# Side-chain replacements in a minibinder for YeaC

The target is the uncharacterized protein YeaC from Escherichia coli.

Target sequence: MNLDDIINSMMPEVYQRLSTAVELGKWPDGVALTEEQKENCLQLVMLWQARHNIEAQHMTIDTNGQMVMKSKQQLKEDFGISAKPIAMFK

Starting minibinder: SSPAELAAAVAKFRRQMEEFLDKAVAPFRDFIRRTGGGEPAKAAKELSLIKTVLGILYQDYALNFPGATPDFRRIYDATMAELERRTQ

Co-folded model of the target and the binder:
Amino acid sequence: MNLDDIINSMMPEVYQRLSTAVELGKWPDGVALTEEQKENCLQLVMLWQARHNIEAQHMTIDTNGQMVMKSKQQLKEDFGISAKPIAMFK
Amino acid sequence: SSPAELAAAVAKFRRQMEEFLDKAVAPFRDFIRRTGGGEPAKAAKELSLIKTVLGILYQDYALNFPGATPDFRRIYDATMAELERRTQ
């Protein structure tokens, strides 16, 4: 993932702004997102969540065993960084 | 916000924009080099994601410190131009 360092450098406040923008369909100043802008914001939100979900799953595996796990690679392929539409359905 | 708080916010914004730009450009260039330019749609998408982060950072600062919006806009515009220059 070429943007991993970028996602890691995103502060939680930026993630919150992106998430709110997706939910409301608007930038923080109230201007409506275009469809492309909405897709970008959603993908950044999904990328950020996928990194934290993958890390949380690894910690759960270390603590609880391996029962509920998908690998970081499977999450990226199935639902994660390039799949974006699946998070919209949740 | 006081003039000192606005000046501090502008300085912080400039620093964050520069740091993000520096962190984003190197991996983007590495991706282009490794793929030999063979994935132009993916490269364009990654660039648009970088631009989206820059945009939301600008919006966050302009919302929180509206008295310095012209300064934030100037820095944002310069950052976008530099991104384009470094990623051509």
């Amino acid at each position: 993932m070429n943007l991993d360092d970028i996602i890691n450098s995103m502060m939680p406040e930026v993630y919150q702004r992106l998430s709110t923008a997706v939910e409301l369909g608007k930038w923080p100043d109230g201007v409506a997102l275009t469809e492309e802008q909405k897709e970008n914001c959603l993908q950044l939100v999904m990328l950020w969540q996928a990194r934290h979900n993958i890390e949380a799953q690894h910690m759960t595996i270390d603590t609880n065993g391996q029962m509920v796990m998908k690998s970081k690679q499977q999450l990226k392929e199935d639902f994660g960084i390039s799949a974006k539409p699946i998070a919209m359905f949740k | 916000s006081s003039p000192a708080e606005l000046a501090a916010a502008v300085a912080k914004f400039r620093r964050q924009m520069e740091e993000f730009l520096d962190k984003a450009v190197a991996p983007f260039r590495d991706f282009i080099r490794r793929t030999g330019g063979g994935e132009p749609a993916k490269a364009a998408k990654e660039l648009s994601l970088i631009k989206t982060v820059l945009g939301i950072l600008y919006q966050d600062y302009a919302l929180n410190f509206p008295g310095a919006t012209p300064d934030f806009r100037r820095i944002y515009d310069a950052t976008m131009a530099e991104l384009e220059r470094r990623t051509q």

All structures and binding effects described here are inferred by computation, and none is observed experimentally.

## 1. K23Q and E46I

The binder's K23, on helix 1, grazes target I6 and S9, while its E46, on helix 2, rests against target L3. Replacing both gives a slight predicted loss, so the starting design remains the incumbent, the best so far. Q23 meets target S9 and I46 turns to target M1. Neither replacement can be blamed individually.

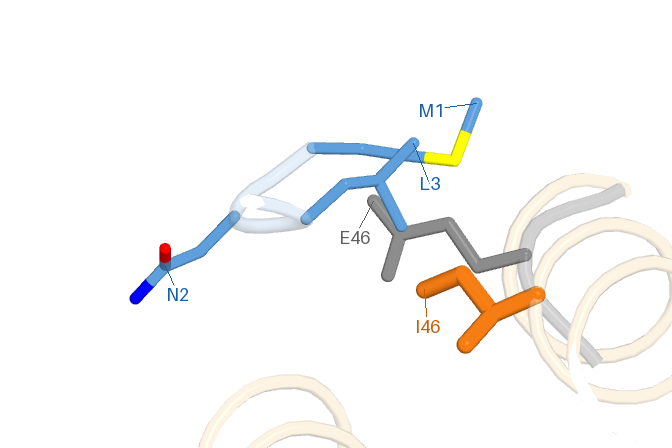
E46I near target M1, N2 and L3, with the old side chain gray, the new one orange and target residues blue. Throughout, dashed lines are the polar contacts of just the one model drawn; the text goes by what most predictions agree on, which may be fewer bonds.

## 2. L57M

L57M substitutes a flexible methionine for a helix 2 leucine that just reaches target V14. Predicted affinity is essentially unchanged, and the incumbent stays. M57 touches V14 just as lightly, consistent with a conservative exchange at the edge of the interface.

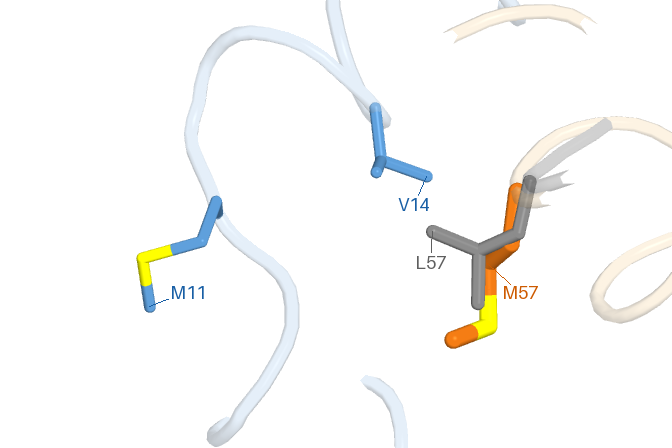
L57M beside target M11 and V14.

## 3. Q59Y

Q59Y replaces a helix 2 glutamine that lies against the target loop of W27, P28 and D29, hydrogen-bonding to both the backbone and side chain of D29. The design comes out behind in the prediction. Tyrosine touches the same residues but loses the backbone bond, and the binder shifts, taking its L49 and T52 off target L44. The slimmer amide probably fits this loop better.

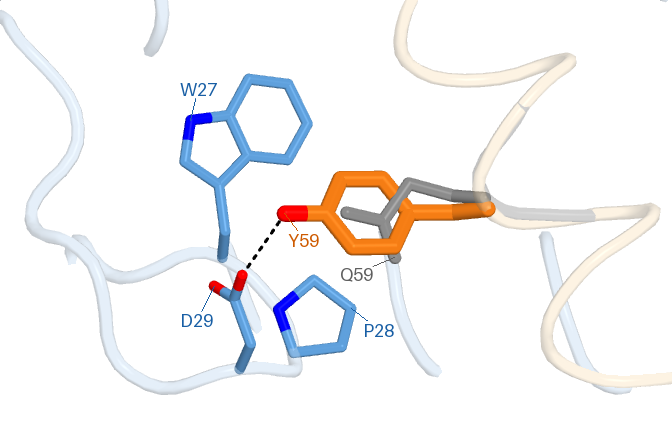
Q59Y against target W27, P28 and D29.

## 4. K23H and D60A

K23H alters the light contact with target I6 and S9, while D60A removes a helix 2 carboxylate that forms a salt bridge with target R17. Predicted affinity decreases sharply. The binder can no longer be placed reliably. Loss of the charge pair is the likelier cause, although the replacements are not tested separately.

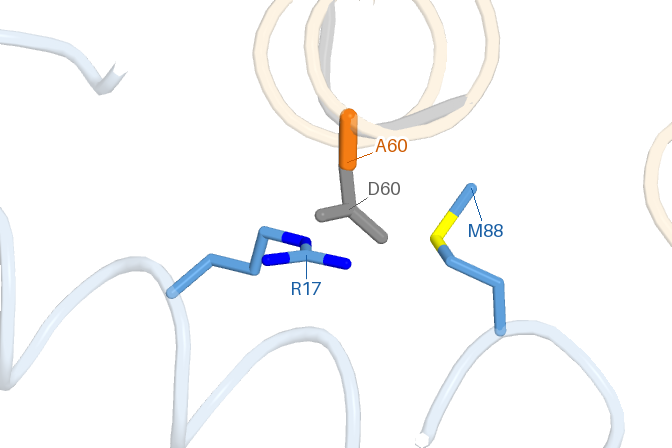
D60A with target R17 and M88.

## 5. K45Y

On helix 2, K45Y replaces a lysine that donates a hydrogen bond to target N40. The result is a poorer predicted binder. Y45 only brushes target L3, N40 and Q43, suggesting that the rigid ring cannot reproduce the bond and offers little packing in return.

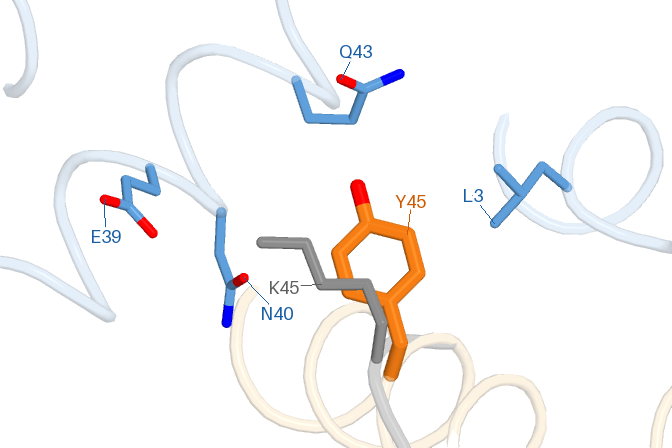
K45Y among target L3, E39, N40 and Q43.

## 6. L49M and T52K

Both replacements fall in the middle of helix 2. L49 nestles among target L3, N40, Q43 and L44, while T52 touches target L44 and hydrogen-bonds to N40. The predicted loss is large, and no dependable binding arrangement emerges. A long, charged lysine may be hard to accommodate in threonine's space, though the methionine could also contribute.

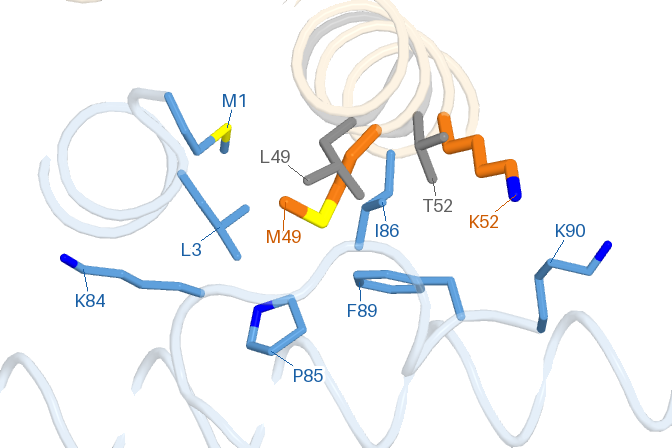
L49M and T52K with target M1, L3, K84, P85, I86, F89 and K90.

## 7. L63D

L63D puts a carboxylate farther along helix 2, where leucine lightly contacts target R17 and P28. This design is far inferior by the score. Its placement is uncertain, and the leucine's sparse contacts do not explain so large an effect. A nearby arginine is evidently no guarantee that an acid will suit.

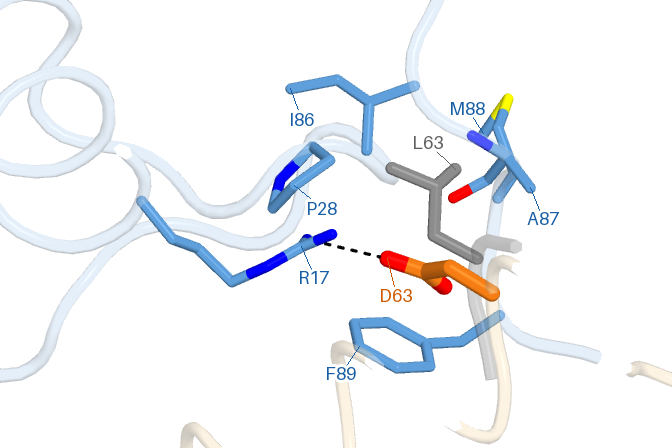
L63D with target R17, P28 and I86 through F89.

## 8. S48H and V53L

Two helix 2 side chains grow: S48, which hydrogen-bonds to target N40, and V53, which sits against target M10 and L44. The pair comes out far behind the incumbent in the prediction. The modelled complex is too uncertain to supply new contacts, but added bulk at either position could hold the helix away from the target.

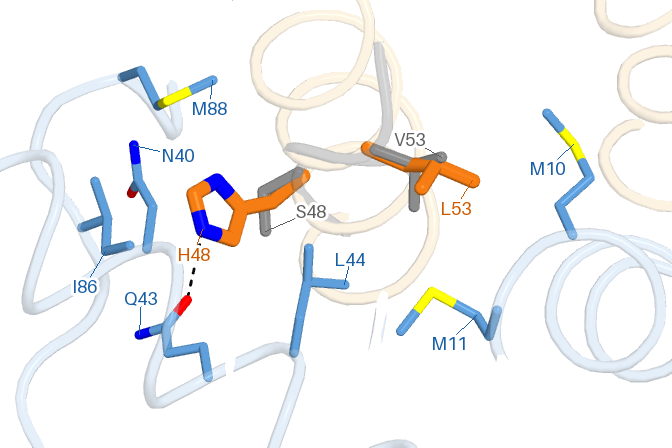
S48H and V53L with target residues including M10, N40, Q43 and L44.

## 9. I56Y

I56Y introduces an aromatic ring on helix 2, where isoleucine is surrounded by target R17, L18, W27 and P28. Predicted affinity decreases. The binder has no well-defined position, possibly because tyrosine is too large for the space between the target's helix and loop.

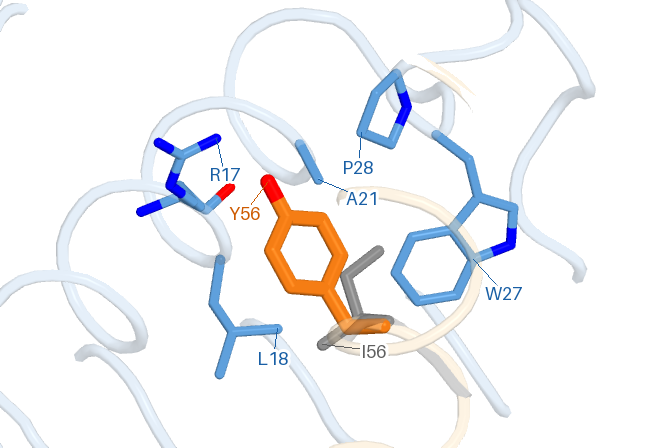
I56Y among target R17, L18, A21, W27 and P28.

## 10. S48L

S48L, made alone, removes the hydroxyl that bonds to target N40. It gives a much poorer predicted binder, with no trustworthy docking geometry. Together with design 8, this suggests that position 48 needs a small polar group, although size and hydrogen bonding remain entangled.

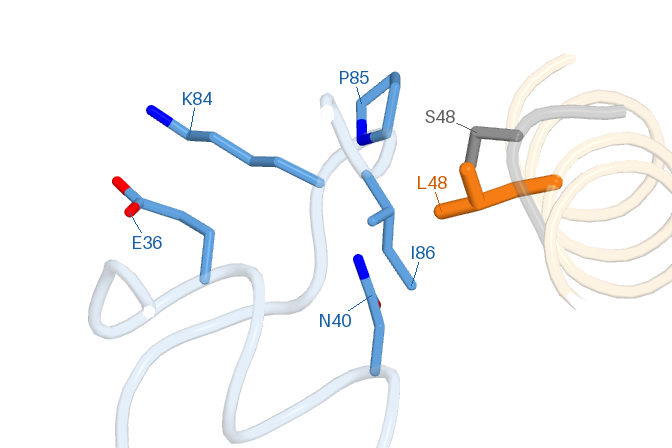
S48L with target E36, N40, K84, P85 and I86.

## 11. G55T

G55T adds a side chain to a helix 2 glycine that scarcely reaches target W27. The design yields a predicted gain and becomes the incumbent. T55 now lies against the tryptophan, probably covering ring surface that glycine leaves exposed. Replacing a flexible glycine may also steady the helix.

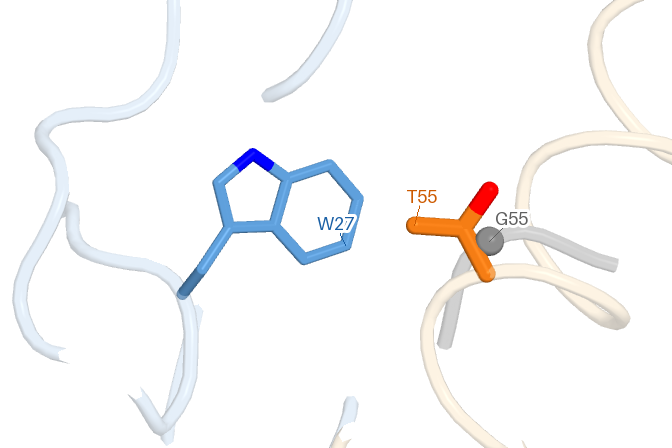
G55T beside target W27.

## 12. L63Y

With T55 carried forward, L63Y enlarges the leucine that skims target R17 and P28. The design is inferior to the incumbent by the score. Y63 contacts target P28 and P85, but the binder moves, separating its F20 from target I6 and its T52 and V53 from target L44. New contacts with the target's C-terminal end apparently do not compensate.

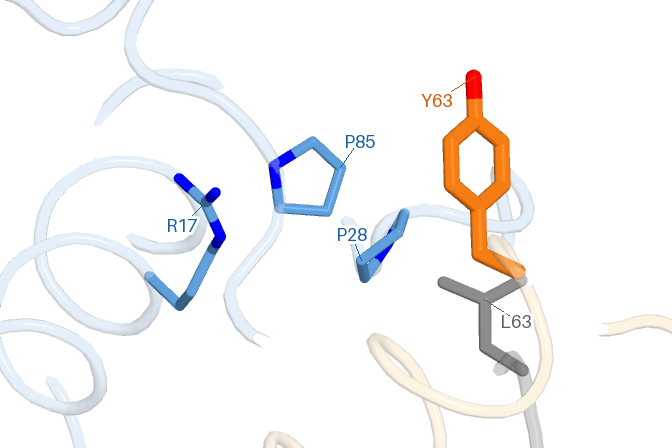
L63Y near target R17, P28 and P85.

## 13. N64K

N64K places a positive charge on helix 2, where asparagine makes marginal contact with target R17. The prediction is about level, and the replacement is not kept. K64 remains at the fringe of R17, perhaps too loosely associated for the like charges to matter.

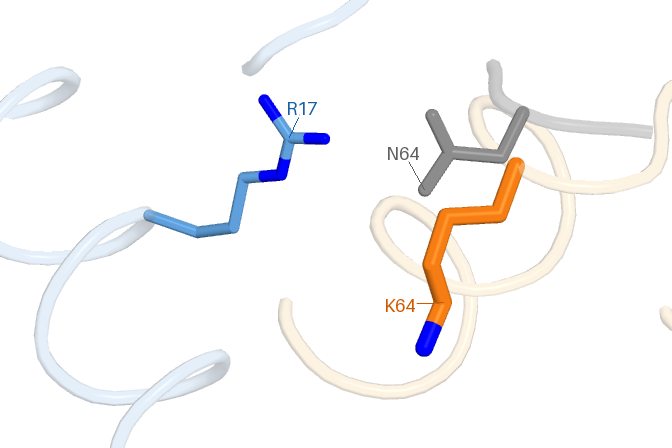
N64K beside target R17.

## 14. L63E

L63E brings a longer acid than aspartate to the leucine site bordering target R17 and P28. A predicted loss follows. E63 leans on R17 without forming a salt bridge, and the displaced binder gives up contacts with target I6, M10 and L44. The three replacements tried here suggest a preference for a medium-sized aliphatic side chain.

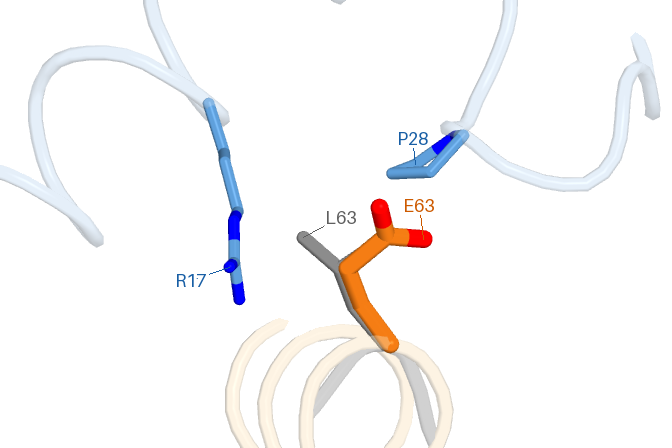
L63E near target R17 and P28.

## 15. Q16F

On helix 1, Q16F makes the residue resting on target M11 aromatic. Predicted affinity decreases. F16 still contacts M11, and the binder's P27 and F28 gain contacts with target N2, so the contacts leave this result unexplained.

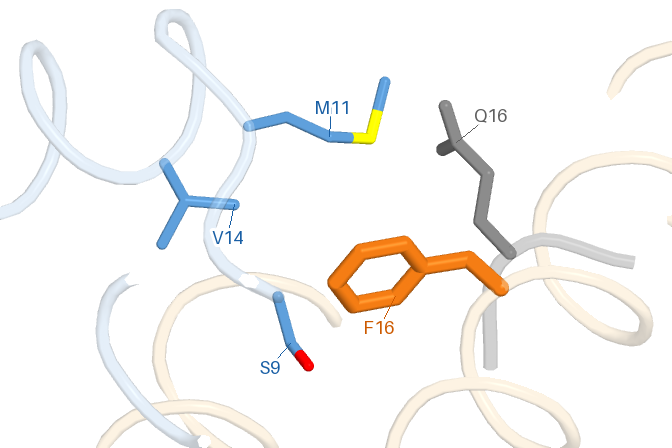
Q16F near target S9, M11 and V14.

## 16. F28Y and I56A

F28Y adds a hydroxyl to a helix 1 residue with no persistent target contact. I56A trims the side chain lodged among target R17, L18, W27 and P28. The design comes out far ahead in the prediction, and both replacements join T55 in the new incumbent.

A56 still touches target R17, L18 and W27, whereas Y28 only grazes target N2. The binder's S48 gains a backbone hydrogen bond to target N40 and its L63 settles onto target P28, although Q59 loses its bond to the backbone of target D29. Alanine may let helix 2 seat more closely, in keeping with the predicted loss for I56Y, but the gain belongs to the pair.

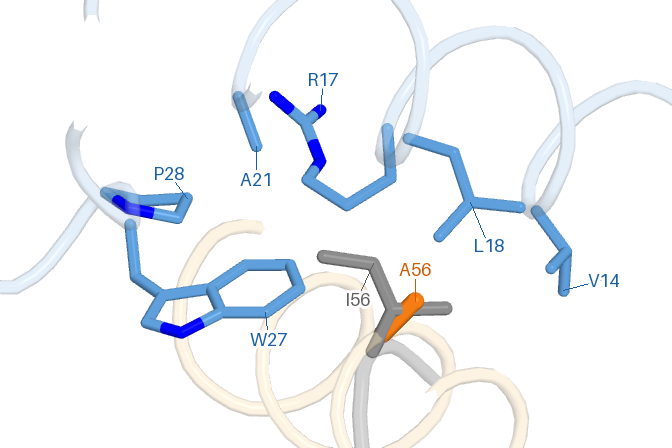
I56A among target V14, R17, L18, A21, W27 and P28.

## 17. F20N and E46N

Asparagine replaces both F20, which covers target I6 and S9 from helix 1, and E46, which now hydrogen-bonds to target N2. The design is a far poorer predicted binder. N20 makes no lasting contact, N46 moves to target M1, and the binder's Q16 leaves target M11. Losing the ring plausibly removes a hydrophobic support for helix 1, though the lost hydrogen bond may matter too.

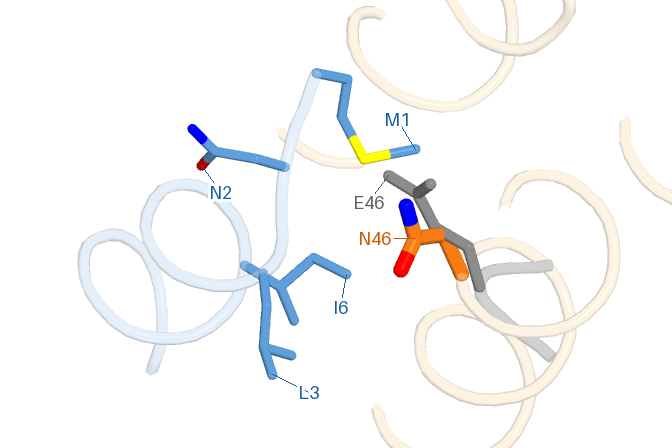
E46N near target M1, N2, L3 and I6.

## 18. K23Q and A56Q

Glutamine replaces K23, in glancing contact with target N2 and S9, and A56, which fits against target R17, L18 and W27. Predicted affinity decreases steeply, and the binding geometry is unresolved. Because K23Q accompanies only a slight predicted loss in design 1, crowding at position 56 is the more probable explanation.

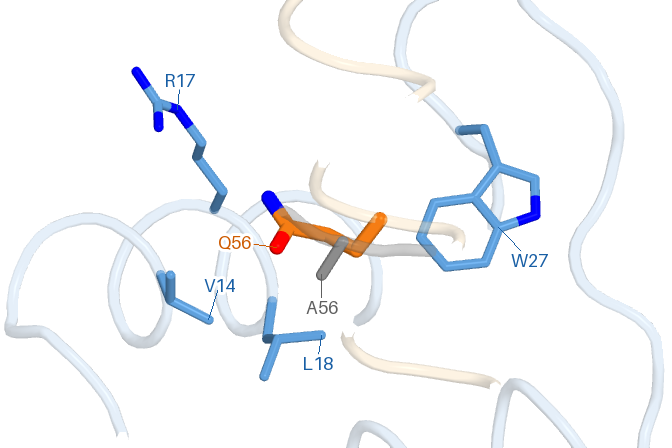
A56Q among target V14, R17, L18 and W27.

## 19. L57M

L57M returns on an incumbent whose L57 now rests against target V14. The design is slightly superior by the score and is kept. M57 maintains that contact, and the binder's K23 closes on target S9. The neighboring changes at 55 and 56 may let methionine fit better than in design 2, but so small a difference warrants caution.

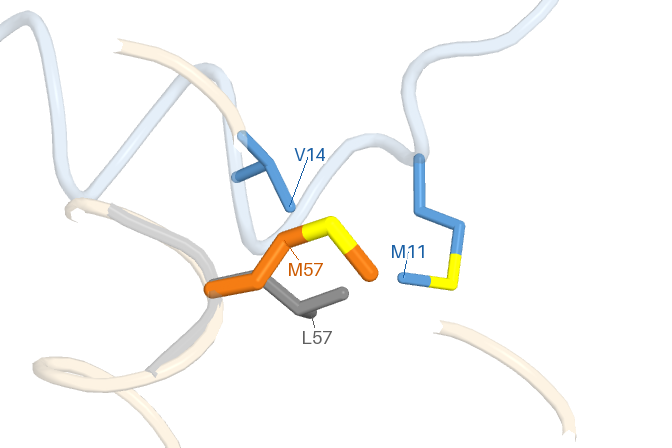
L57M beside target M11 and V14.

## What YeaC asks of a binder

The best design overall is design 19: SSPAELAAAVAKFRRQMEEFLDKAVAPYRDFIRRTGGGEPAKAAKELSLIKTVLTAMYQDYALNFPGATPDFRRIYDATMAELERRTQ

It carries F28Y, G55T, I56A and L57M, has a confidently modelled interface, and is a far better predicted binder than the starting design.

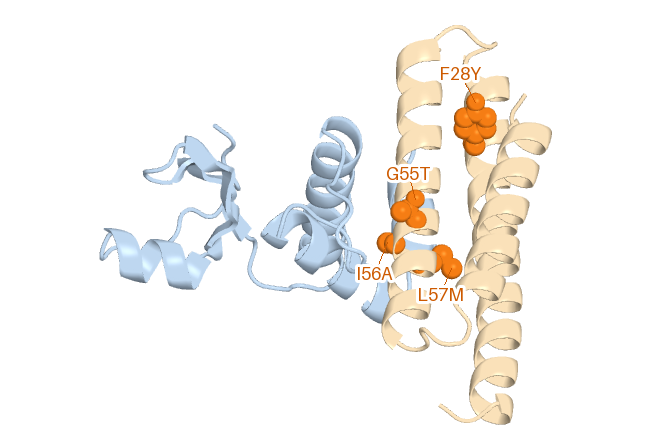
The final complex, with the target pale blue, the binder pale orange and side chains that differ from the start as orange spheres.

The predictions favor an interface carried mainly by helix 2, with polar groups at three sites. The binder's K45, S48 and T52 hydrogen-bond to target N40, its Q59 bonds to target D29, and its D60 pairs with target R17. Single replacements support keeping K45, S48 and Q59, while the evidence for T52 and D60 comes from paired changes.

Around these sites, the predictions favor modestly sized side chains that pack closely: L49 and V53 against target L44, T55 against target W27, and a small residue such as alanine at 56, facing target R17, L18 and W27. Methionine or leucine at 57 suits target V14, and leucine at 63 suits target P28. On helix 1, F20 appears to provide useful hydrophobic cover for target I6.

The predictions discourage bulk at 48 and 56, acids at 63, and the aromatic replacements tried at 16, 45, 59 and 63. On this surface, filling a small gap while preserving the polar contacts is expected to serve better than adding large side chains.